The target is a type II toxin-antitoxin system toxin of the RelE/ParE family, from the Parcubacteria group: MYTIKIHQAVKKTLLKYPIQVRRDFEKVVEAFRQNPFTPYIKIKKLEKPLIGYRYKMHPYRIAYTVNTETKTVYIYDFFHRGRGYR

The starting binder is a nanobody: QVQLVETGGGLVQAGGSLRLSCAASGNIEYINVMGWFRQAPGKQRELVAAINIINGTDYADSVKGRFTISRDNTKGSVYLQMNSLKPEDTAVYYCAAYRGFLSSGGKTYWGRGTQVTVSS

In silico complex, binder last:
């Protein structure tokens, strides 16, 4: 079972979204505790130089990295897939 | 803004060692990955090594076992220990930092590079 760490910026971002988005995010966190690499269809490996993965929680994305030796998942970004990015 | 300054390059004989350092300054709080790329004349810039904030690492196959990336948890600094150097390691080595988030169009910052020359 993996320990989940979440960047404070992600926590702050989630407070700005409707409660259902936070609930959906929490379901993904719970799934990551068991296995952060499934389901494969929702996950893409990030391109170099990045180390990590992007999970599709449509219309949102979750960026995270995994250390399998320490059994740690670090979620460092949460965003809408489309627009509004500066 | 993030500024990256590389040090530690130079001329070394094959089999020797060098230690590259990269100091990051500016708005470094959200640097999620730092690493080293290199570019030899006539070749594309290639990843050498990268490290993230939970010490996950990635290495090019050609340097595994010879190069070690590390970072200073209390500073925005990253280091590349290069052992058993070969002439094919000759290149300009660039420090790179990925700051921010994919959400904000996260940005890669590059240093100016430091020359590493390995003579046979």

The site spans a helix around target A9, a loop from K48 to I51, and strands carrying T65, N67, Y74, Y76 and D77. Residues are numbered sequentially along each chain, not by an antibody scheme. Every structure and every change in binding here comes from computation, not measurement. Each mutant is built on and compared with the reference, the best design up to that point.

Problem: Binder N52, in CDR2, hydrogen-bonds to target T65. What does N52D do?

Solution: Computed binding goes down, and the starting design stays the reference. The mutant has no reliable pose, so contacts cannot tell us why.

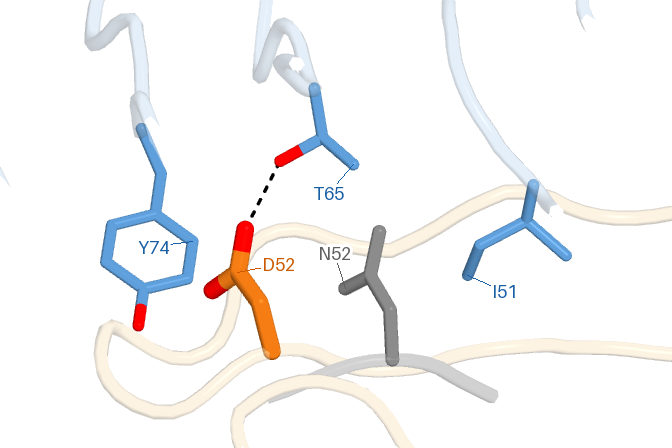
N52D near target I51, T65 and Y74, with the old side chain gray, the new one orange and target residues blue. Each close-up shows one of several predicted models, with close polar atoms joined by dashes; the text counts only contacts that most of the models share.

Problem: Now take E29F/N52D/G56N/R99E. Binder E29 in CDR1 and R99 in CDR3 have no steady contacts, while in CDR2 N52 bonds to target T65 and G56 grazes target I51. How does this mutant fare?

Solution: It comes out ahead in the prediction and becomes the reference. F29 lies against target H7 and bonds to it through the backbone. D52 and N56 both hydrogen-bond to target T65, and N56 also bonds to the backbone of target V66. E99 has no steady partner. The added bonds along the strand may help, though no single swap can take the credit. Notice that N52D, unfavorable alone, is accepted in this company.

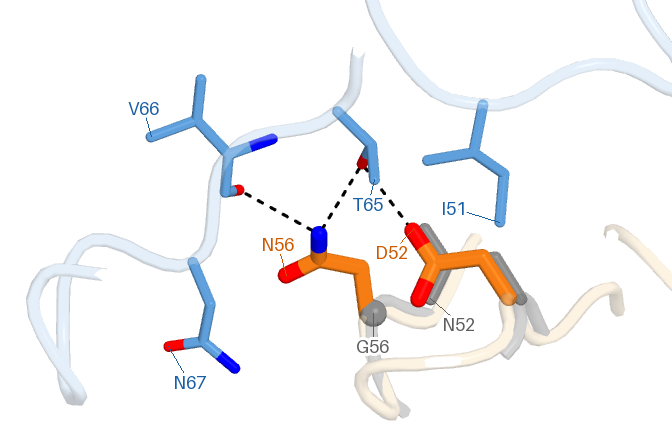
G56N and N52D beside target I51, T65, V66 and N67.

Problem: In CDR3, binder Y98 rests on target L50, and S103 now only brushes target D77, F79 and G84. What follows from Y98R/S103Q?

Solution: The modelled interaction gets stronger, and both swaps join the reference. R98 lies across target P49 and L50, Q103 hydrogen-bonds to target T13, and the binder's G100 backbone gains a bond to target Y85. Arginine's long stem can cover nonpolar surface and glutamine reaches farther than serine, so either may contribute.

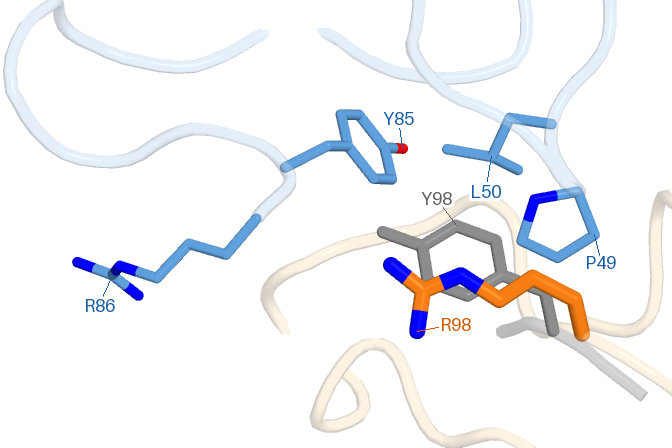
Y98R with target P49, L50, Y85 and R86.

Problem: Binder A50, in CDR2, makes scant contact with target P49 and I51. What happens with A50I?

Solution: Computed binding goes up, so I50 is carried forward. It packs against both target residues, although binder V33 and R98 each give up some contact with that loop. The larger branched side chain probably fills nonpolar space that alanine leaves open.

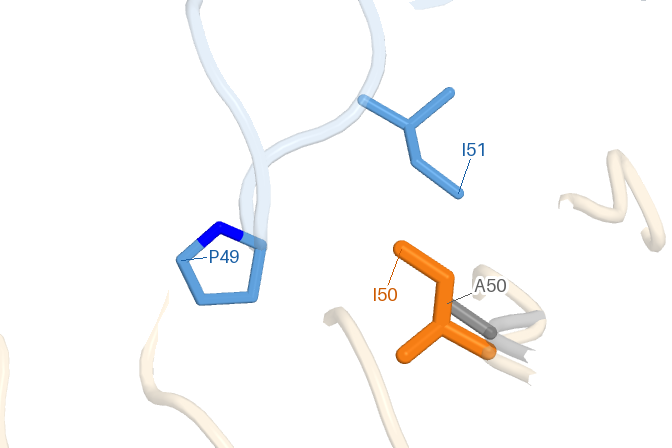
A50I facing target P49 and I51.

Problem: Binder Y30, in CDR1, sits against target A9, and G100, in CDR3, has its backbone bond to target Y85. What about Y30G/G100A?

Solution: This mutant falls far behind in the prediction and is set aside. G30 merely skims target H7, and A100 lacks the bond to target Y85. Removing the ring may cost packing, and the added methyl may disturb a turn that needs glycine, but we cannot separate the two.

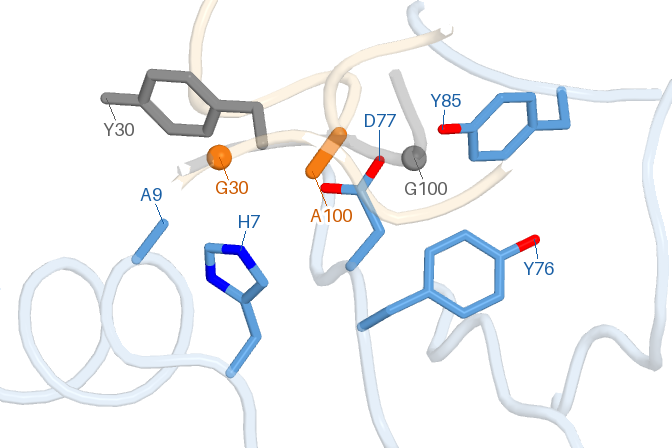
G100A and Y30G among target H7, A9, Y76, D77 and Y85.

Problem: Binder I53, in CDR2, leans on the ring of target Y74. What is the effect of I53D?

Solution: The modelled interaction gets much weaker, and I53 stays. No dependable pose emerges. A likely reason is that a carboxylate is costly to strip of water and a poor partner for an aromatic face.

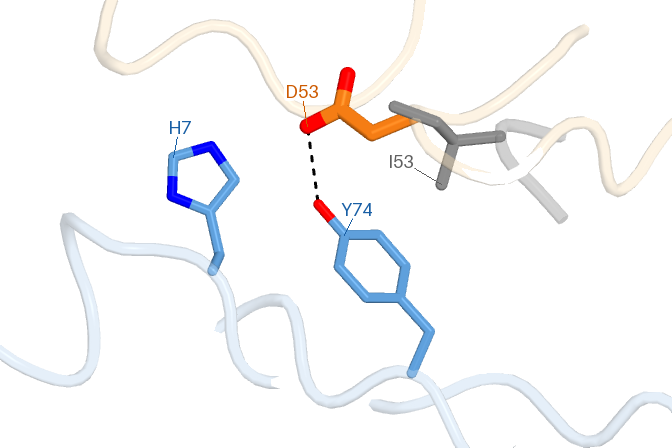
I53D near target H7 and Y74.

Problem: Binder N56 bonds to target T65 and the V66 backbone, and touches target N67. How does N56S compare?

Solution: Computed binding drops sharply, so N56 is kept. Serine retains the bond to target V66 but not the one to T65, and nearby binder I54 loses its packing on target T65 and N67. Asparagine's amide, which both donates and accepts hydrogen bonds, seems to bridge what a short hydroxyl cannot.

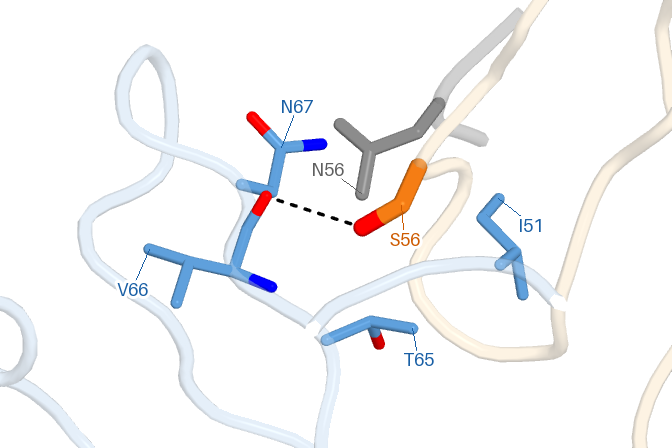
N56S beside target I51, T65, V66 and N67.

Problem: Binder F29 packs against target H7 and Q8, with a backbone bond to H7, while N56 bonds to target T65 and V66. Where does F29E/N56G land?

Solution: It lands far behind in the prediction, without a trustworthy pose, and the reference holds. Both swaps restore starting residues. Glycine cannot make asparagine's side-chain bonds, which may explain the fall, though E29 could share in it.

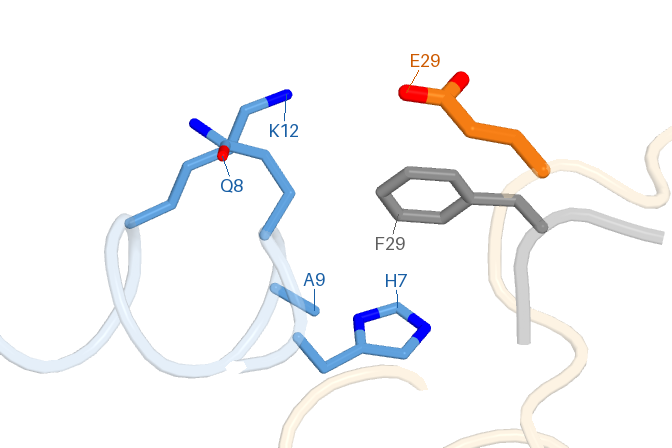
F29E near target H7, Q8, A9 and K12.

Problem: Binder D52 touches target I51 and bonds to target T65, while N56 bonds to target T65 and V66. What does D52N/N56Q do?

Solution: The modelled interaction weakens greatly, and neither swap is kept. With no settled pose, we can only suspect that these bonds depend on exact reach and pairing. Glutamine is a carbon longer, and N52 trades an acceptor for a donor.

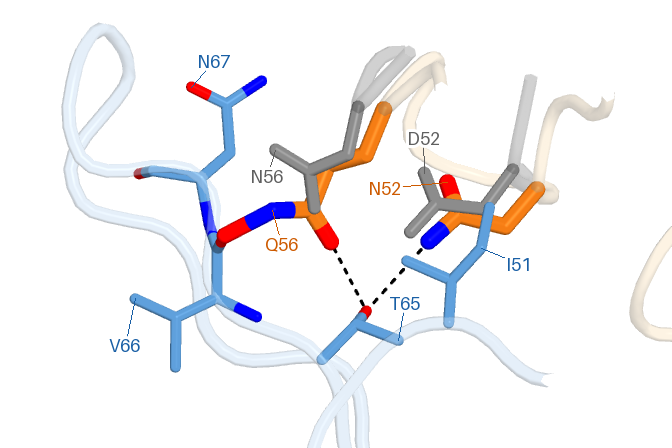
N56Q and D52N with target I51, T65, V66 and N67.

Problem: Binder D58, in CDR2, forms a salt bridge with target K48. What comes of D58K?

Solution: Computed binding goes far down, and D58 remains. K58 touches target I51 instead, the salt bridge is gone, and binder G100 loses its bond to target Y85. Replacing an attractive charge pair with like charges is the probable cause.

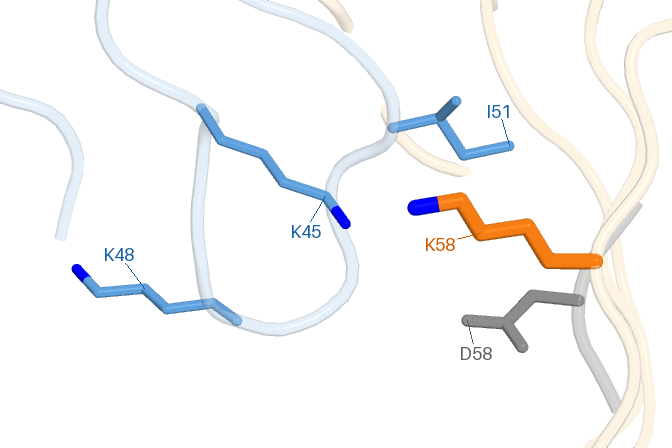
D58K near target K45, K48 and I51.

Problem: Binder F29 lies on target H7 and Q8, and the G100 backbone bonds to target Y85. How does F29W/G100K fare?

Solution: It comes out far behind in the prediction and is dropped. The pose is too uncertain to read. Both swaps add bulk, so crowding at either position is possible.

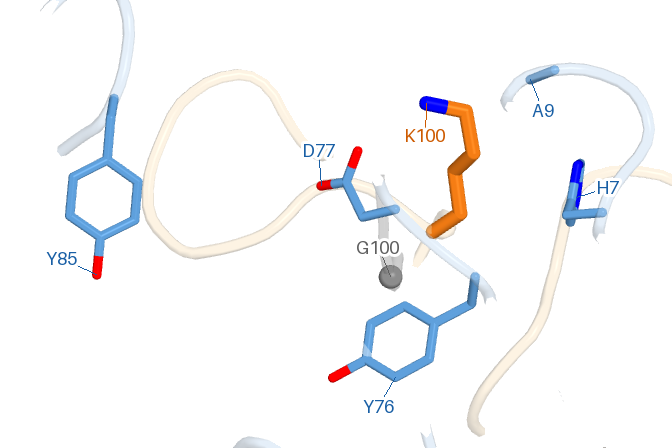
G100K among target H7, A9, Y76, D77 and Y85.

Problem: Binder R98 rests on target L50, close to G100 and its bond to target Y85. What happens with R98E/G100H?

Solution: The modelled interaction is much weaker, leaving the reference unchanged. No reliable pose is found. Glutamate offers a shorter stem and the opposite charge, while histidine puts a ring where there was no side chain. Either could be responsible.

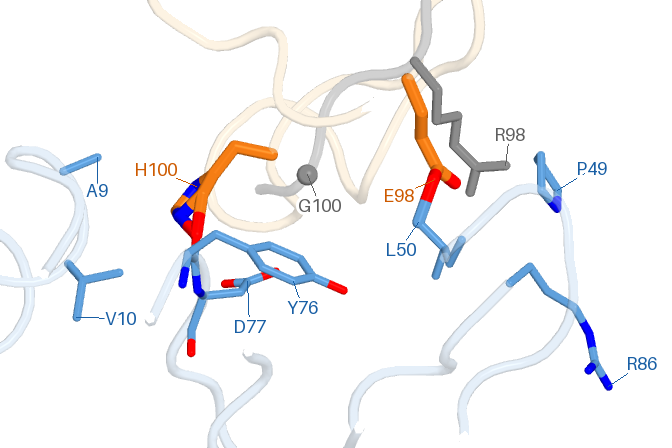
G100H and R98E with target P49, L50, Y76, D77 and R86.

Problem: Consider Y30F/I54R/D58W/G100L. Binder Y30 touches target A9, D58 pairs with target K48, and G100 bonds to target Y85. I54, in CDR2, nestles among target T65, V66, N67, T72 and Y74, with a backbone bond to N67. What is the result?

Solution: Computed binding falls steeply, and none of the swaps is kept. There is no credible pose, but the chemistry suggests several causes. Tryptophan cannot form the salt bridge, arginine brings charge to a closely packed spot, and leucine may crowd CDR3.

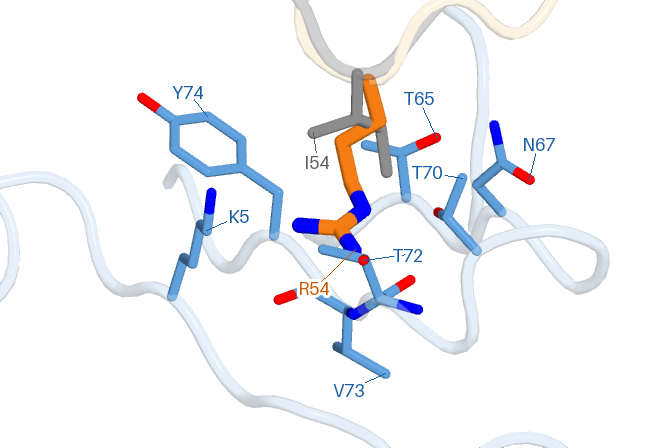
I54R, laid onto the reference pose, near target T65, N67, T72 and Y74.

Problem: In CDR2, binder I50 packs against target P49 and I51, and the binder's own I51 grazes target I51. In CDR3, G100 bonds to target Y85, while L102 touches target F79, G84 and Y85 and makes a backbone bond to target D77. What does I50V/I51T/G100T/L102W do?

Solution: The mutant trails far behind in the prediction, so the reference stands. V50 no longer reaches target P49, and T51 still makes little contact. T100 meets target Y76 but lacks the Y85 bond, while W102 keeps its backbone bond and lies on target F79 and R83. Binder N56 also loses its bond to target T65. The cost may be spread over both loops.

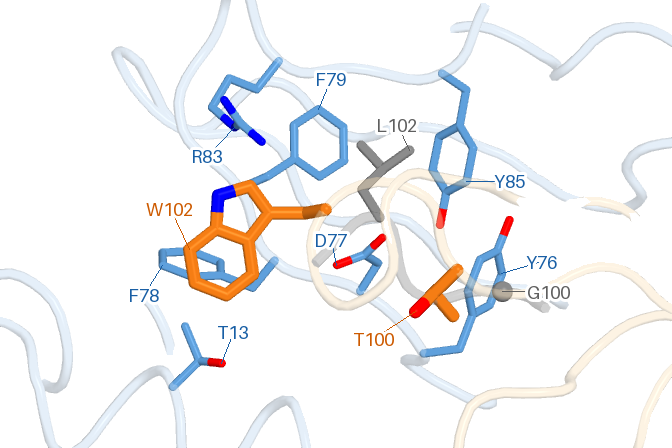
L102W and G100T among target Y76, D77, F79, R83 and Y85.

Problem: Binder Y30 contacts target A9, and G100 bonds to target Y85. How does Y30L/G100H compare?

Solution: The modelled interaction becomes far weaker, with no firm pose, and the mutant is set aside. Every replacement of G100 so far accompanies a large predicted loss. That suggests glycine's small size or flexibility matters, although it is never changed alone.

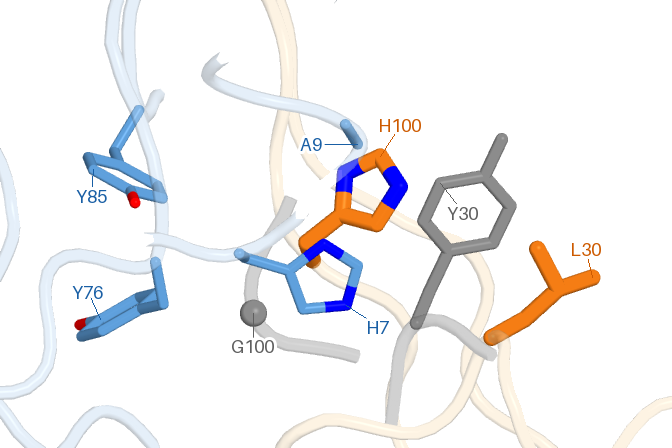
G100H and Y30L near target H7, A9, Y76 and Y85.

Problem: Binder N32, in CDR1, sits against target Y76. What follows from N32W?

Solution: Computed binding goes down by a wide margin, and the swap is not kept. W32 touches target I51 as well as Y76, but the pose shifts, and CDR3 loses contacts with target A9, F79 and Y85. The indole is probably too large to fit without displacing the binder.

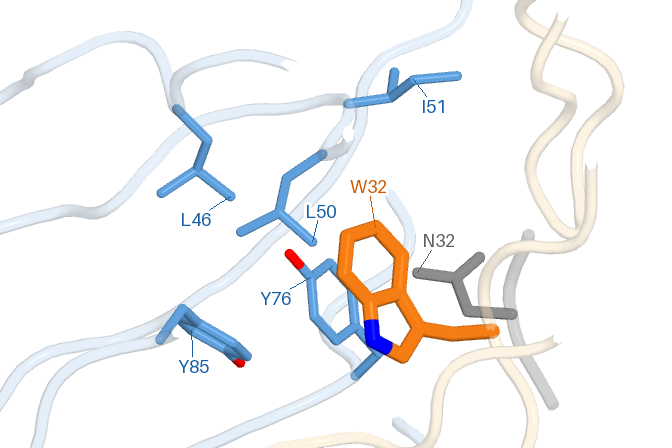
W32 replacing N32 near target L46, L50, I51, Y76 and Y85.

Problem: Binder N32 still rests on target Y76. What follows from N32I?

Solution: This mutant comes out ahead in the prediction and becomes the reference. I32 packs against the same tyrosine, while binder V33 regains target L50 and R98 regains target P49. A compact nonpolar side chain plausibly suits the ring better than an amide, without tryptophan's bulk.

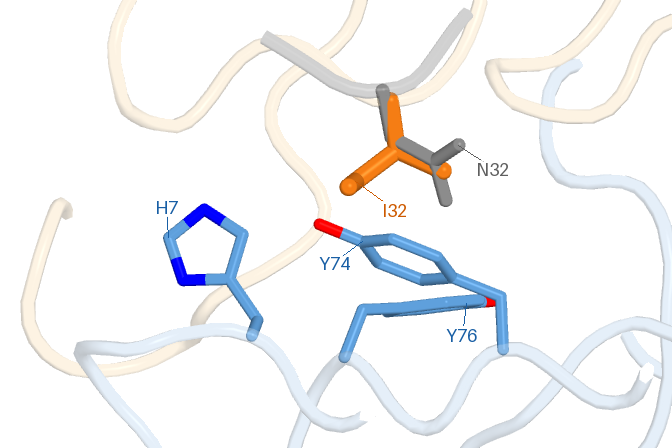
N32I with target H7, Y74 and Y76.

Problem: Binder F29 packs against target H7 and Q8 and bonds to H7 through its backbone. What does F29Q do?

Solution: Computed binding is about unchanged, and the reference keeps F29. Q29 preserves the backbone bond but loses the packing, while binder Y30 picks up target H7 and some CDR3 contacts rearrange. The phenyl ring therefore seems dispensable.

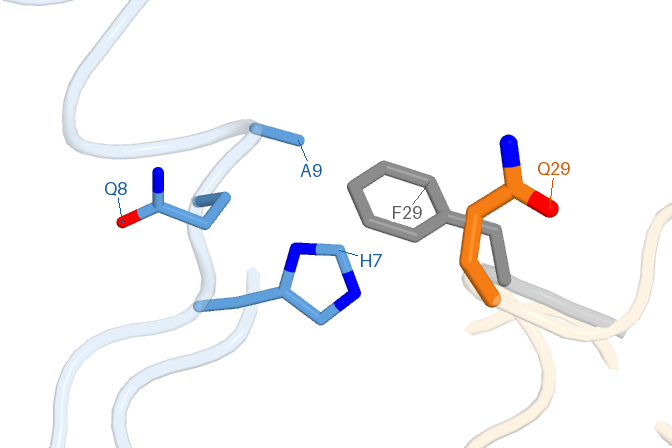
F29Q beside target H7, Q8 and A9.

The best design overall carries E29F/N32I/A50I/N52D/G56N/Y98R/R99E/S103Q and comes out far ahead of the start in the prediction, with a confidently modelled interface: QVQLVETGGGLVQAGGSLRLSCAASGNIFYIIVMGWFRQAPGKQRELVAIIDIINNTDYADSVKGRFTISRDNTKGSVYLQMNSLKPEDTAVYYCAAREGFLQSGGKTYWGRGTQVTVSS

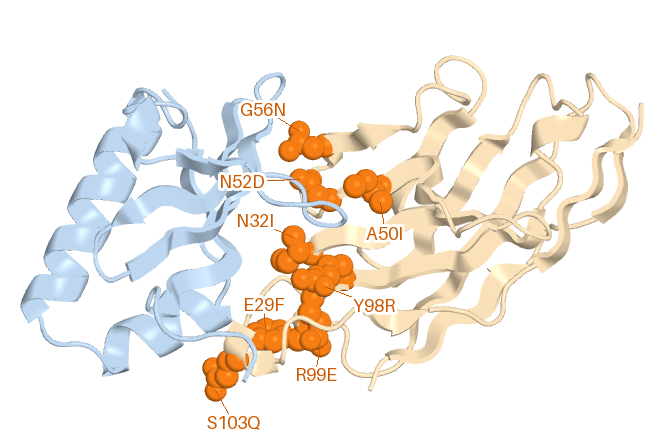
The whole final complex, with the target pale blue, the binder pale orange and side chains that differ from the start as orange spheres.

What does this target want from a binder? The predictions favor compact nonpolar side chains on its nonpolar patches: binder I32 on target Y76, I50 on target P49 and I51, and I53 and I54 around target Y74. They favor N56 bonding to target T65 and V66, with D52 alongside, though D52 is supported only in combination. They also favor an acid at binder position 58, opposite target K48.

In the final model, binder R98 covers target P49 and L50, Y30 and F101 meet target A9, and L102 rests on target F79 and Y85 with a backbone bond to target D77. Binder position 29 bonds to target H7 through its backbone and accepts phenylalanine or glutamine.

The predictions disfavor tryptophan at binder position 32, aspartate at 53, serine at 56 and lysine at 58. They also argue for leaving binder G100 alone, although that evidence comes only from combined swaps.